# Side-chain changes in a minibinder for acylphosphatase

Our target was acylphosphatase from Anaeramoeba flamelloides.

Target sequence: MTESVTKYFRAIGDVQGVFFRKTICLAAKFKGLVGGASNLSNGQVEFILTGKEDTISQLIKSIEKTKPLNNFGAEVIDVLEVKKGRDLESHQMTTLNVTSFSMLHTYI

Starting minibinder: PPLPLSDEELKEFFASADDDDFAPGPRSRRTAAARRRRARARRLFRAGGPEYQRRFARYILRNLLGVEQ

Predicted structure:
């Protein structure tokens, strides 16, 4: 039985201005997850992942341990799971593209 | 081994990037070093073309996701 879950996270570290949001979305796409990310005013990034729970968990562990995360030097110090999109320093999400690998060209 | 995305799919993914991906948030570090790092990243992104996009994706697969490349 396959069940999709949605989880919300905050990334703490050198994660703004270093292509971190797109890196998370690309990694999600490679793992069959859908995701989005937004910069927070406190320098952290809030991000959302939807898909198989164990795949999400594995990705989070990898994000925490991989240094640097990408060719621009993004580096995560900590990832916190947070409640559904309403953390204490909430911001309007920037345009988060659901990183859909939908083979369909239609927008449903 | 080939990437799980075509060159066209990578191009489309990278085409969605904009200045916000290289711009600091309101409270991001504003040191000269941070500014230079972001400027360099922007230059590499603009100059890179398909070979840079493939290299970026392979790094993610190999190092973040543990996939042999």
């Amino acid at each position: 039985m396959t069940e999709s879950v949605t989880k919300y996270f905050r990334a703490i570290g050198d994660v703004q201005g270093v292509f971190f949001r797109k890196t998370i979305c690309l990694a999600a796409k490679f793992k069959g997850l859908v995701g989005g990310a937004s910069n927070l005013s406190n320098g952290q990034v809030e991000f959302i992942l939807t898909g198989k729970e164990d795949t999400i968990s594995q990705l989070i562990k990898s994000i925490e341990k991989t240094k640097p995360l990408n060719n621009f030097g993004a580096e995560v110090i900590d990832v916190l799971e947070v409640k559904k999109g309403r953390d204490l320093e909430s911001h309007q999400m920037t345009t988060l593209n659901v990183t859909s690998f939908s083979m369909l060209h239609t927008y449903i | 081994p080939p990437l799980p995305l075509s060159d066209e799919e990578l191009k489309e993914f990278f085409a969605s990037a904009d200045d916000d991906d290289f711009a600091p948030g309101p409270r991001s570090r504003r040191t000269a070093a941070a500014r230079r790092r972001r400027a360099r990243a922007r230059r590499l992104f603009r100059a890179g073309g398909p070979e840079y996009q493939r290299r970026f994706a392979r790094y993610i697969l190999r190092n973040l996701l543990g996939v042999e490349q």

Every structure and outcome here came from prediction; none was measured in an experiment.

## Candidate 1

We began with two binder changes: alanine 17 to valine, in a loop, and arginine 38 to histidine, in helix 2. Ala17 grazed the target's Lys22, while Arg38 rested on its Gly17.

Predicted binding was about the same, so the starting design remained the parent, our best so far. Val17 reached target Phe19, and His38 hydrogen-bonded to the Gly17 backbone and met target Val18 and Phe72. Losses elsewhere may have offset these gains.

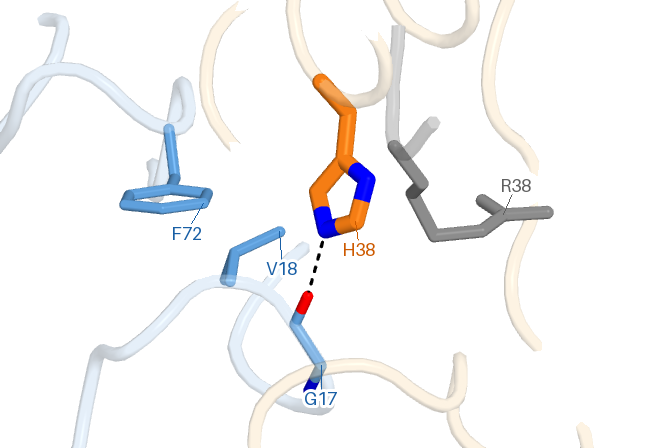
Arginine 38 to histidine, with the old binder overlaid on the new pose: old side chain gray, new one orange, and target Gly17, Val18 and Phe72 blue. Each close-up shows one of several predicted models, with close polar atoms joined by dashes; a bond that most other predictions lack is treated as absent in the text.

## Candidate 2

Next came arginine 27 to glycine and alanine 57 to valine. Loop residue Arg27 shared a backbone hydrogen bond with target Ser41; Ala57, in helix 3, touched target Phe30.

The modelled interface improved, and both changes entered the parent. Gly27 lost that bond, but Val57 contacted target Leu26 as well as Phe30. Valine may have filled this hydrophobic patch better, though neither change was tested alone.

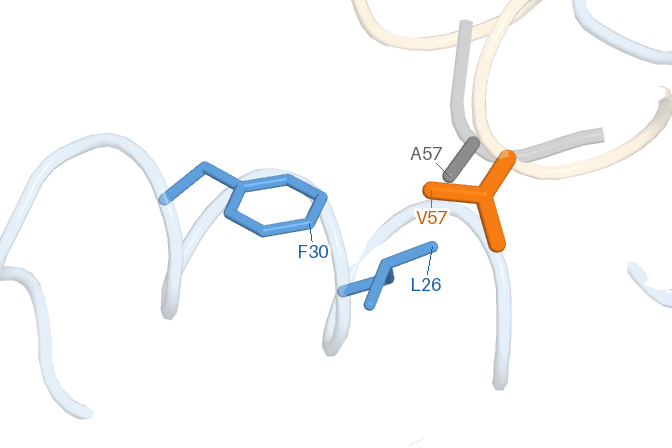
Alanine 57 to valine, beside target Leu26 and Phe30.

## Candidate 3

Aspartate 20 to glutamate lengthened a loop residue that only brushed target Gly17, Arg21 and Asn39.

The modelled interaction held steady, and the parent stayed. Glu20 formed a salt bridge with Arg21, and its backbone hydrogen-bonded to Asn39. Those contacts brought no clear advantage.

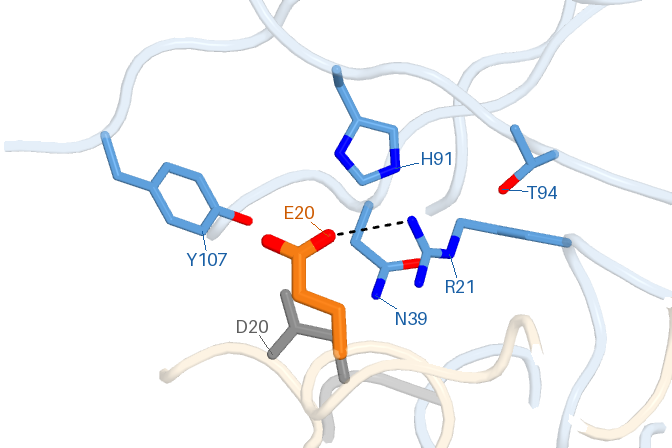
Aspartate 20 to glutamate, with target residues including Arg21, Asn39 and Tyr107.

## Candidate 4

This candidate paired arginine 29 to aspartate with tyrosine 52 to serine. From the loop, Arg29 made salt bridges with target Asp14 and Glu75; from helix 3, Tyr52 skimmed target Asn71 and Phe72.

There was little predicted difference, and neither change was kept. Neither new residue held a steady target contact. Perhaps gains along the loop, including a hydrogen bond from binder Gly25 to target Gln16, compensated.

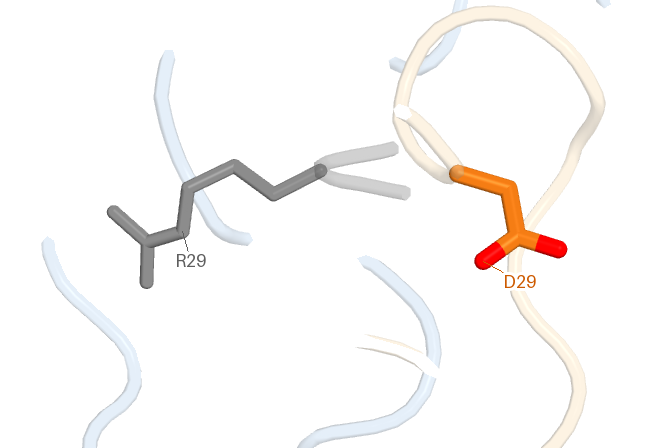
Arginine 29 to aspartate, with the old binder overlaid on the new pose and no target residue near enough to draw.

## Candidate 5

Near the binder's N-terminus, proline 4 to methionine replaced a loop residue lying against target Phe30.

Predicted binding was weaker, so proline stayed. Met4 hardly reached Phe30. The compact proline ring probably sat against that aromatic side chain more readily than a long, flexible chain could.

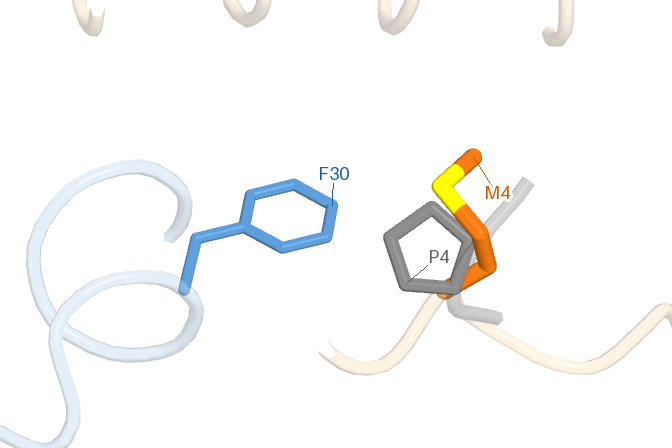
Proline 4 to methionine, beside target Phe30.

## Candidate 6

Aspartate 18 to serine removed a charge from the loop, where Asp18 had only glancing contact with target Arg21.

This was a predicted gain, and Ser18 joined the parent. The serine had no steady target contact, but binder Phe14 now met target Phe19, and binder Pro24 and Gly25 engaged target Gln16. The benefit may have come indirectly, through a shifted loop.

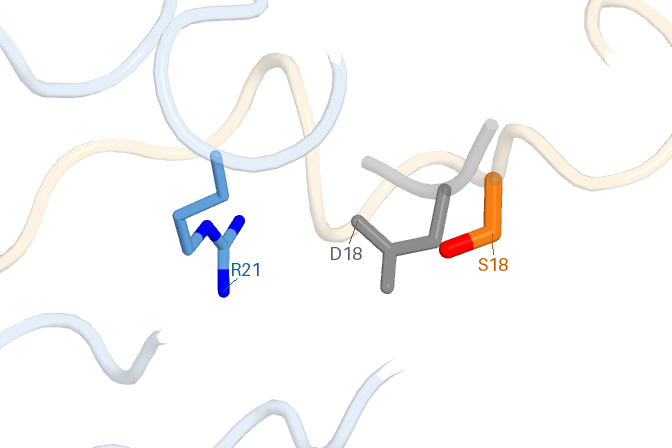
Aspartate 18 to serine, shown with target Arg21.

## Candidate 7

Back in helix 3, we had tyrosine 59 to tryptophan. Tyr59 lay along the target loop from Pro68 to Asn71 and hydrogen-bonded to the Pro68 backbone.

The modelled interface deteriorated, and the parent kept tyrosine. Trp59 covered the same residues without that bond, and binder Asn63 lost its bond to target Thr66. A larger ring apparently could not replace a well-placed hydroxyl.

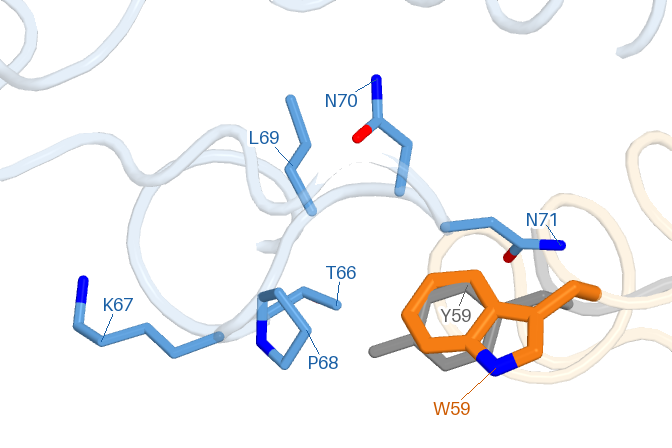
Tyrosine 59 to tryptophan, along target residues Thr66 to Asn71.

## Candidate 8

Two changes came together: phenylalanine 13 to leucine in helix 1, and isoleucine 60 to tyrosine in helix 3. Phe13 touched target Phe19, Lys22, Leu26 and Phe101, while Ile60 touched target Thr23, Leu26 and Asn70.

The modelled interaction got much weaker, and both were dropped. Leu13 retained only Lys22 and Leu26, and Tyr60 lay against target Pro68 to Asn71 instead. Tyrosine may have been too bulky for isoleucine's place, but this pair could not separate the two effects.

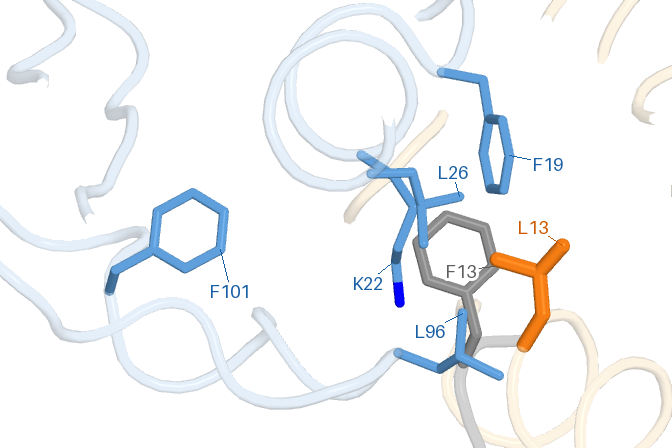
Phenylalanine 13 to leucine, among target Phe19, Lys22, Leu26, Leu96 and Phe101.

## Candidate 9

Leucine 61 to alanine shortened a helix 3 side chain that leaned on target Phe30.

The change was expected to reduce affinity and was set aside. Ala61 scarcely touched Phe30, and no other contacts changed, suggesting that leucine's hydrophobic reach mattered here.

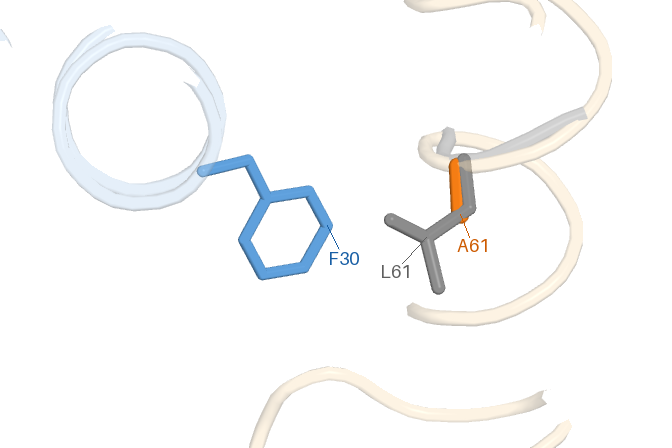
Leucine 61 to alanine, beside target Phe30.

## Candidate 10

We returned to the loop with aspartate 20 to proline. In this parent, Asp20 made a salt bridge and a backbone hydrogen bond to target Arg21, and also hydrogen-bonded to target Tyr107.

The result was a predicted loss, leaving aspartate in place. Pro20 kept only the backbone bond. Since glutamate had been tolerated, the negative charge probably helped, although proline's rigidity could also have contributed to the loss.

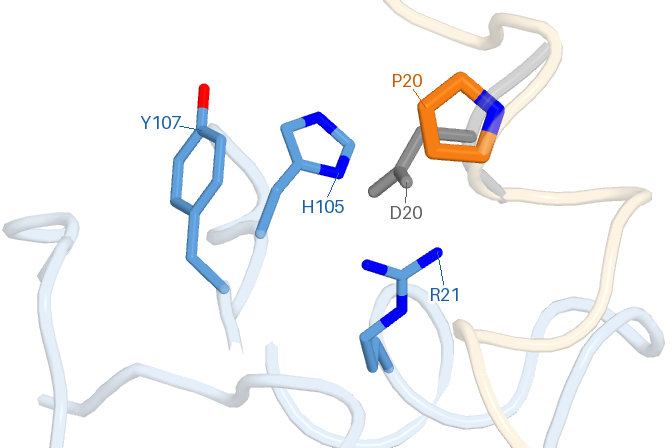
Aspartate 20 to proline, with target Arg21, His105 and Tyr107.

## Candidate 11

Here phenylalanine 13 to leucine appeared alone, replacing the helix 1 ring that contacted target Phe19, Lys22, Leu26 and Phe101.

Predicted binding weakened, and Phe13 stayed. Leu13 held only Leu26, so the ring seemed necessary to span the target's phenylalanines. The loss was smaller than in candidate 8, suggesting that binder Tyr60 had added its own cost.

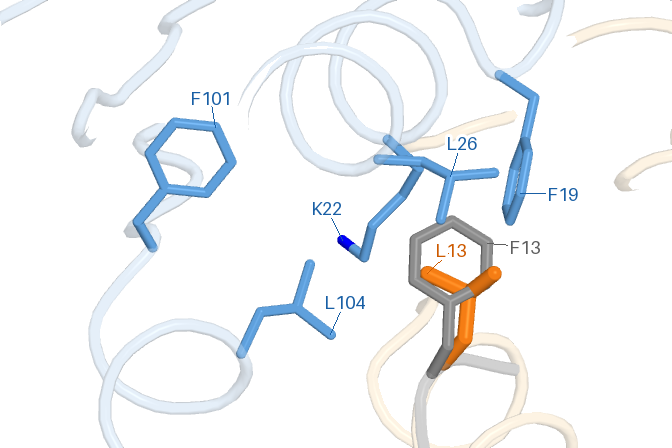
Phenylalanine 13 to leucine, among target Phe19, Lys22, Leu26, Phe101 and Leu104.

## Candidate 12

Glycine 27 to serine added a side chain to the loop. By now, Gly27 shared a backbone hydrogen bond with target Ser41.

The modelled interaction got weaker, so glycine remained. Ser27 bonded to the Ser41 backbone and touched target Asn42, but binder Arg29 lost its salt bridge with target Asp14. Glycine may have allowed a loop shape that better suited its neighbours.

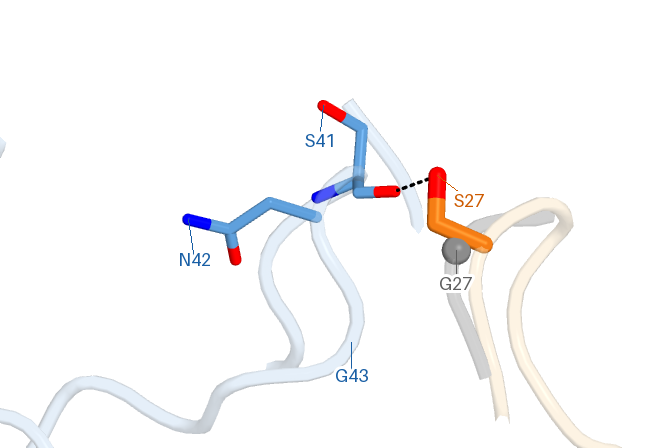
Glycine 27 to serine, beside target Ser41, Asn42 and Gly43.

## Candidate 13

Glycine 27 to aspartate arrived with phenylalanine 56 to leucine. Gly27 had its backbone bond to target Ser41, while Phe56, in helix 3, nestled against target Phe19, Asn70, Asn71 and Phe72.

The predicted loss was large, and the parent stood. Asp27 had no steady target contact, and Leu56 lost Phe19 and Asn70. Both a disturbed loop and reduced aromatic packing were plausible causes; neither was isolated.

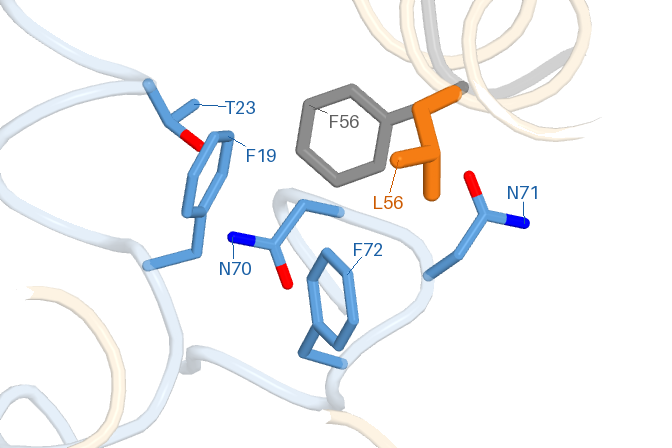
Phenylalanine 56 to leucine, among target Phe19, Thr23, Asn70, Asn71 and Phe72.

## Candidate 14

Late in helix 3 came leucine 64 to phenylalanine. Leu64 touched target Ser62, Ile63 and Leu69, and its backbone hydrogen-bonded to Ser62.

The modelled interface deteriorated, and leucine was retained. Phe64 additionally reached target Thr23, Ile24, Ala27 and Leu59, but the hydrogen bond disappeared, as did contacts from binder Leu5 and Phe13 to target Phe101. Accommodating the ring may have shifted the binder, trading distant contacts for local ones.

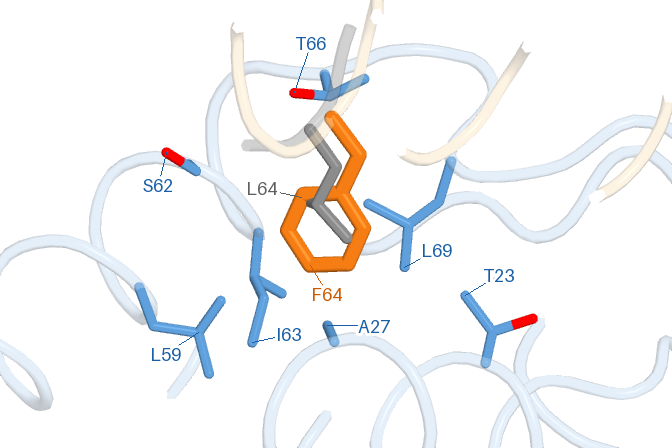
Leucine 64 to phenylalanine, with target residues including Thr23, Ala27, Ser62, Ile63 and Leu69.

## Candidate 15

Arginine 30 to serine altered a loop position with no steady target contact.

Predicted binding was much stronger, and this became the parent. Ser30 had no steady contact either. Elsewhere, the backbone of binder Ala23 gained hydrogen bonds to target Gly17 and Asn39, and binder Phe13 reached target Leu96, though some other contacts were lost. The loop may have settled more favorably; contacts at position 30 itself explained nothing.

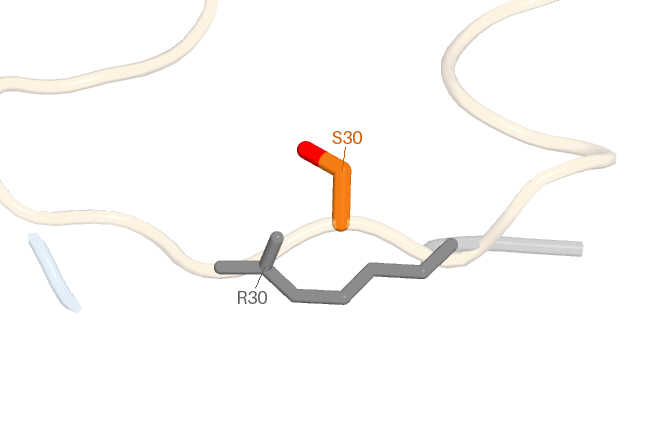
Arginine 30 to serine, with no target residue near enough to draw.

## Candidate 16

Tyrosine 59 to serine exchanged the helix 3 residue that lay along target Pro68 to Asn71 and hydrogen-bonded to the Pro68 backbone.

This was expected to reduce affinity sharply, and it was not kept. Ser59 bonded to Asn71 but lost both the packing and the Pro68 bond. Taken with tryptophan, this suggested that the site favored a ring and a hydroxyl together.

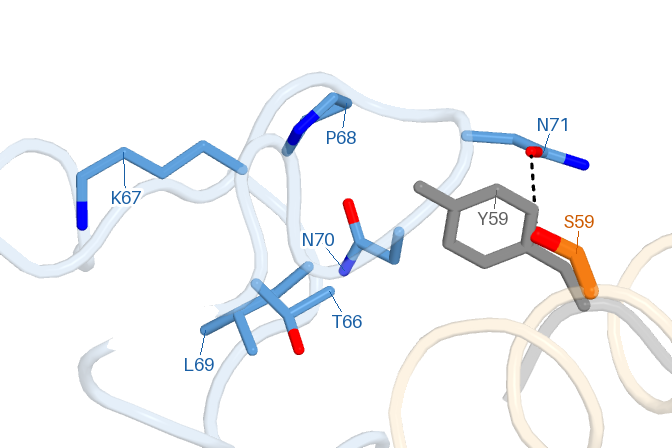
Tyrosine 59 to serine, along target residues Thr66 to Asn71.

## What the predictions favored

The best design was candidate 15, with far stronger predicted binding than the start and a confidently modelled interface. It carried aspartate 18 to serine, arginine 27 to glycine, arginine 30 to serine and alanine 57 to valine.

Its sequence: PPLPLSDEELKEFFASASDDDFAPGPGSRSTAAARRRRARARRLFRAGGPEYQRRFVRYILRNLLGVEQ

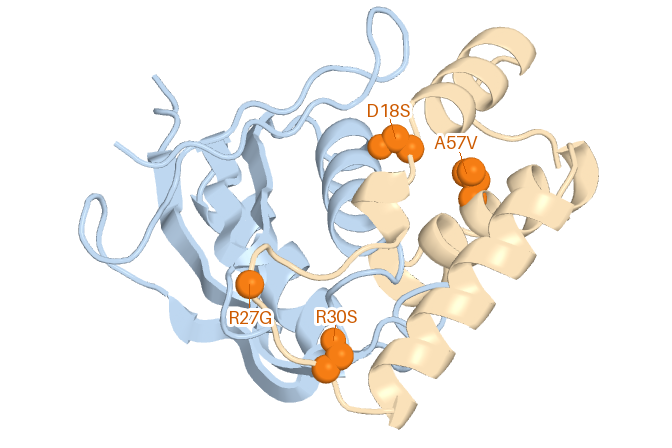
The whole final complex, target pale blue and binder pale orange, with side chains that differ from the start as orange spheres.

So what did this target want? The predictions favored aromatic rings against its Phe19, from binder Phe13 and probably Phe56, and a tyrosine at binder position 59 to cover the target's Pro68 loop and bond to its backbone. Around target Phe30, they favored nonpolar binder residues: Pro4, Leu61 and possibly Val57. Aliphatic side chains suited binder position 64 and probably 60.

In the binder's long loop, they favored an acid at position 20, facing target Arg21, glycine at 27, and serines at 18 and 30, which seemed to help indirectly. The changes to avoid were trimming the hydrophobic anchors, placing aromatic rings at 60 or 64, and putting proline at 20. Extra contacts at one residue did not by themselves mean stronger predicted binding.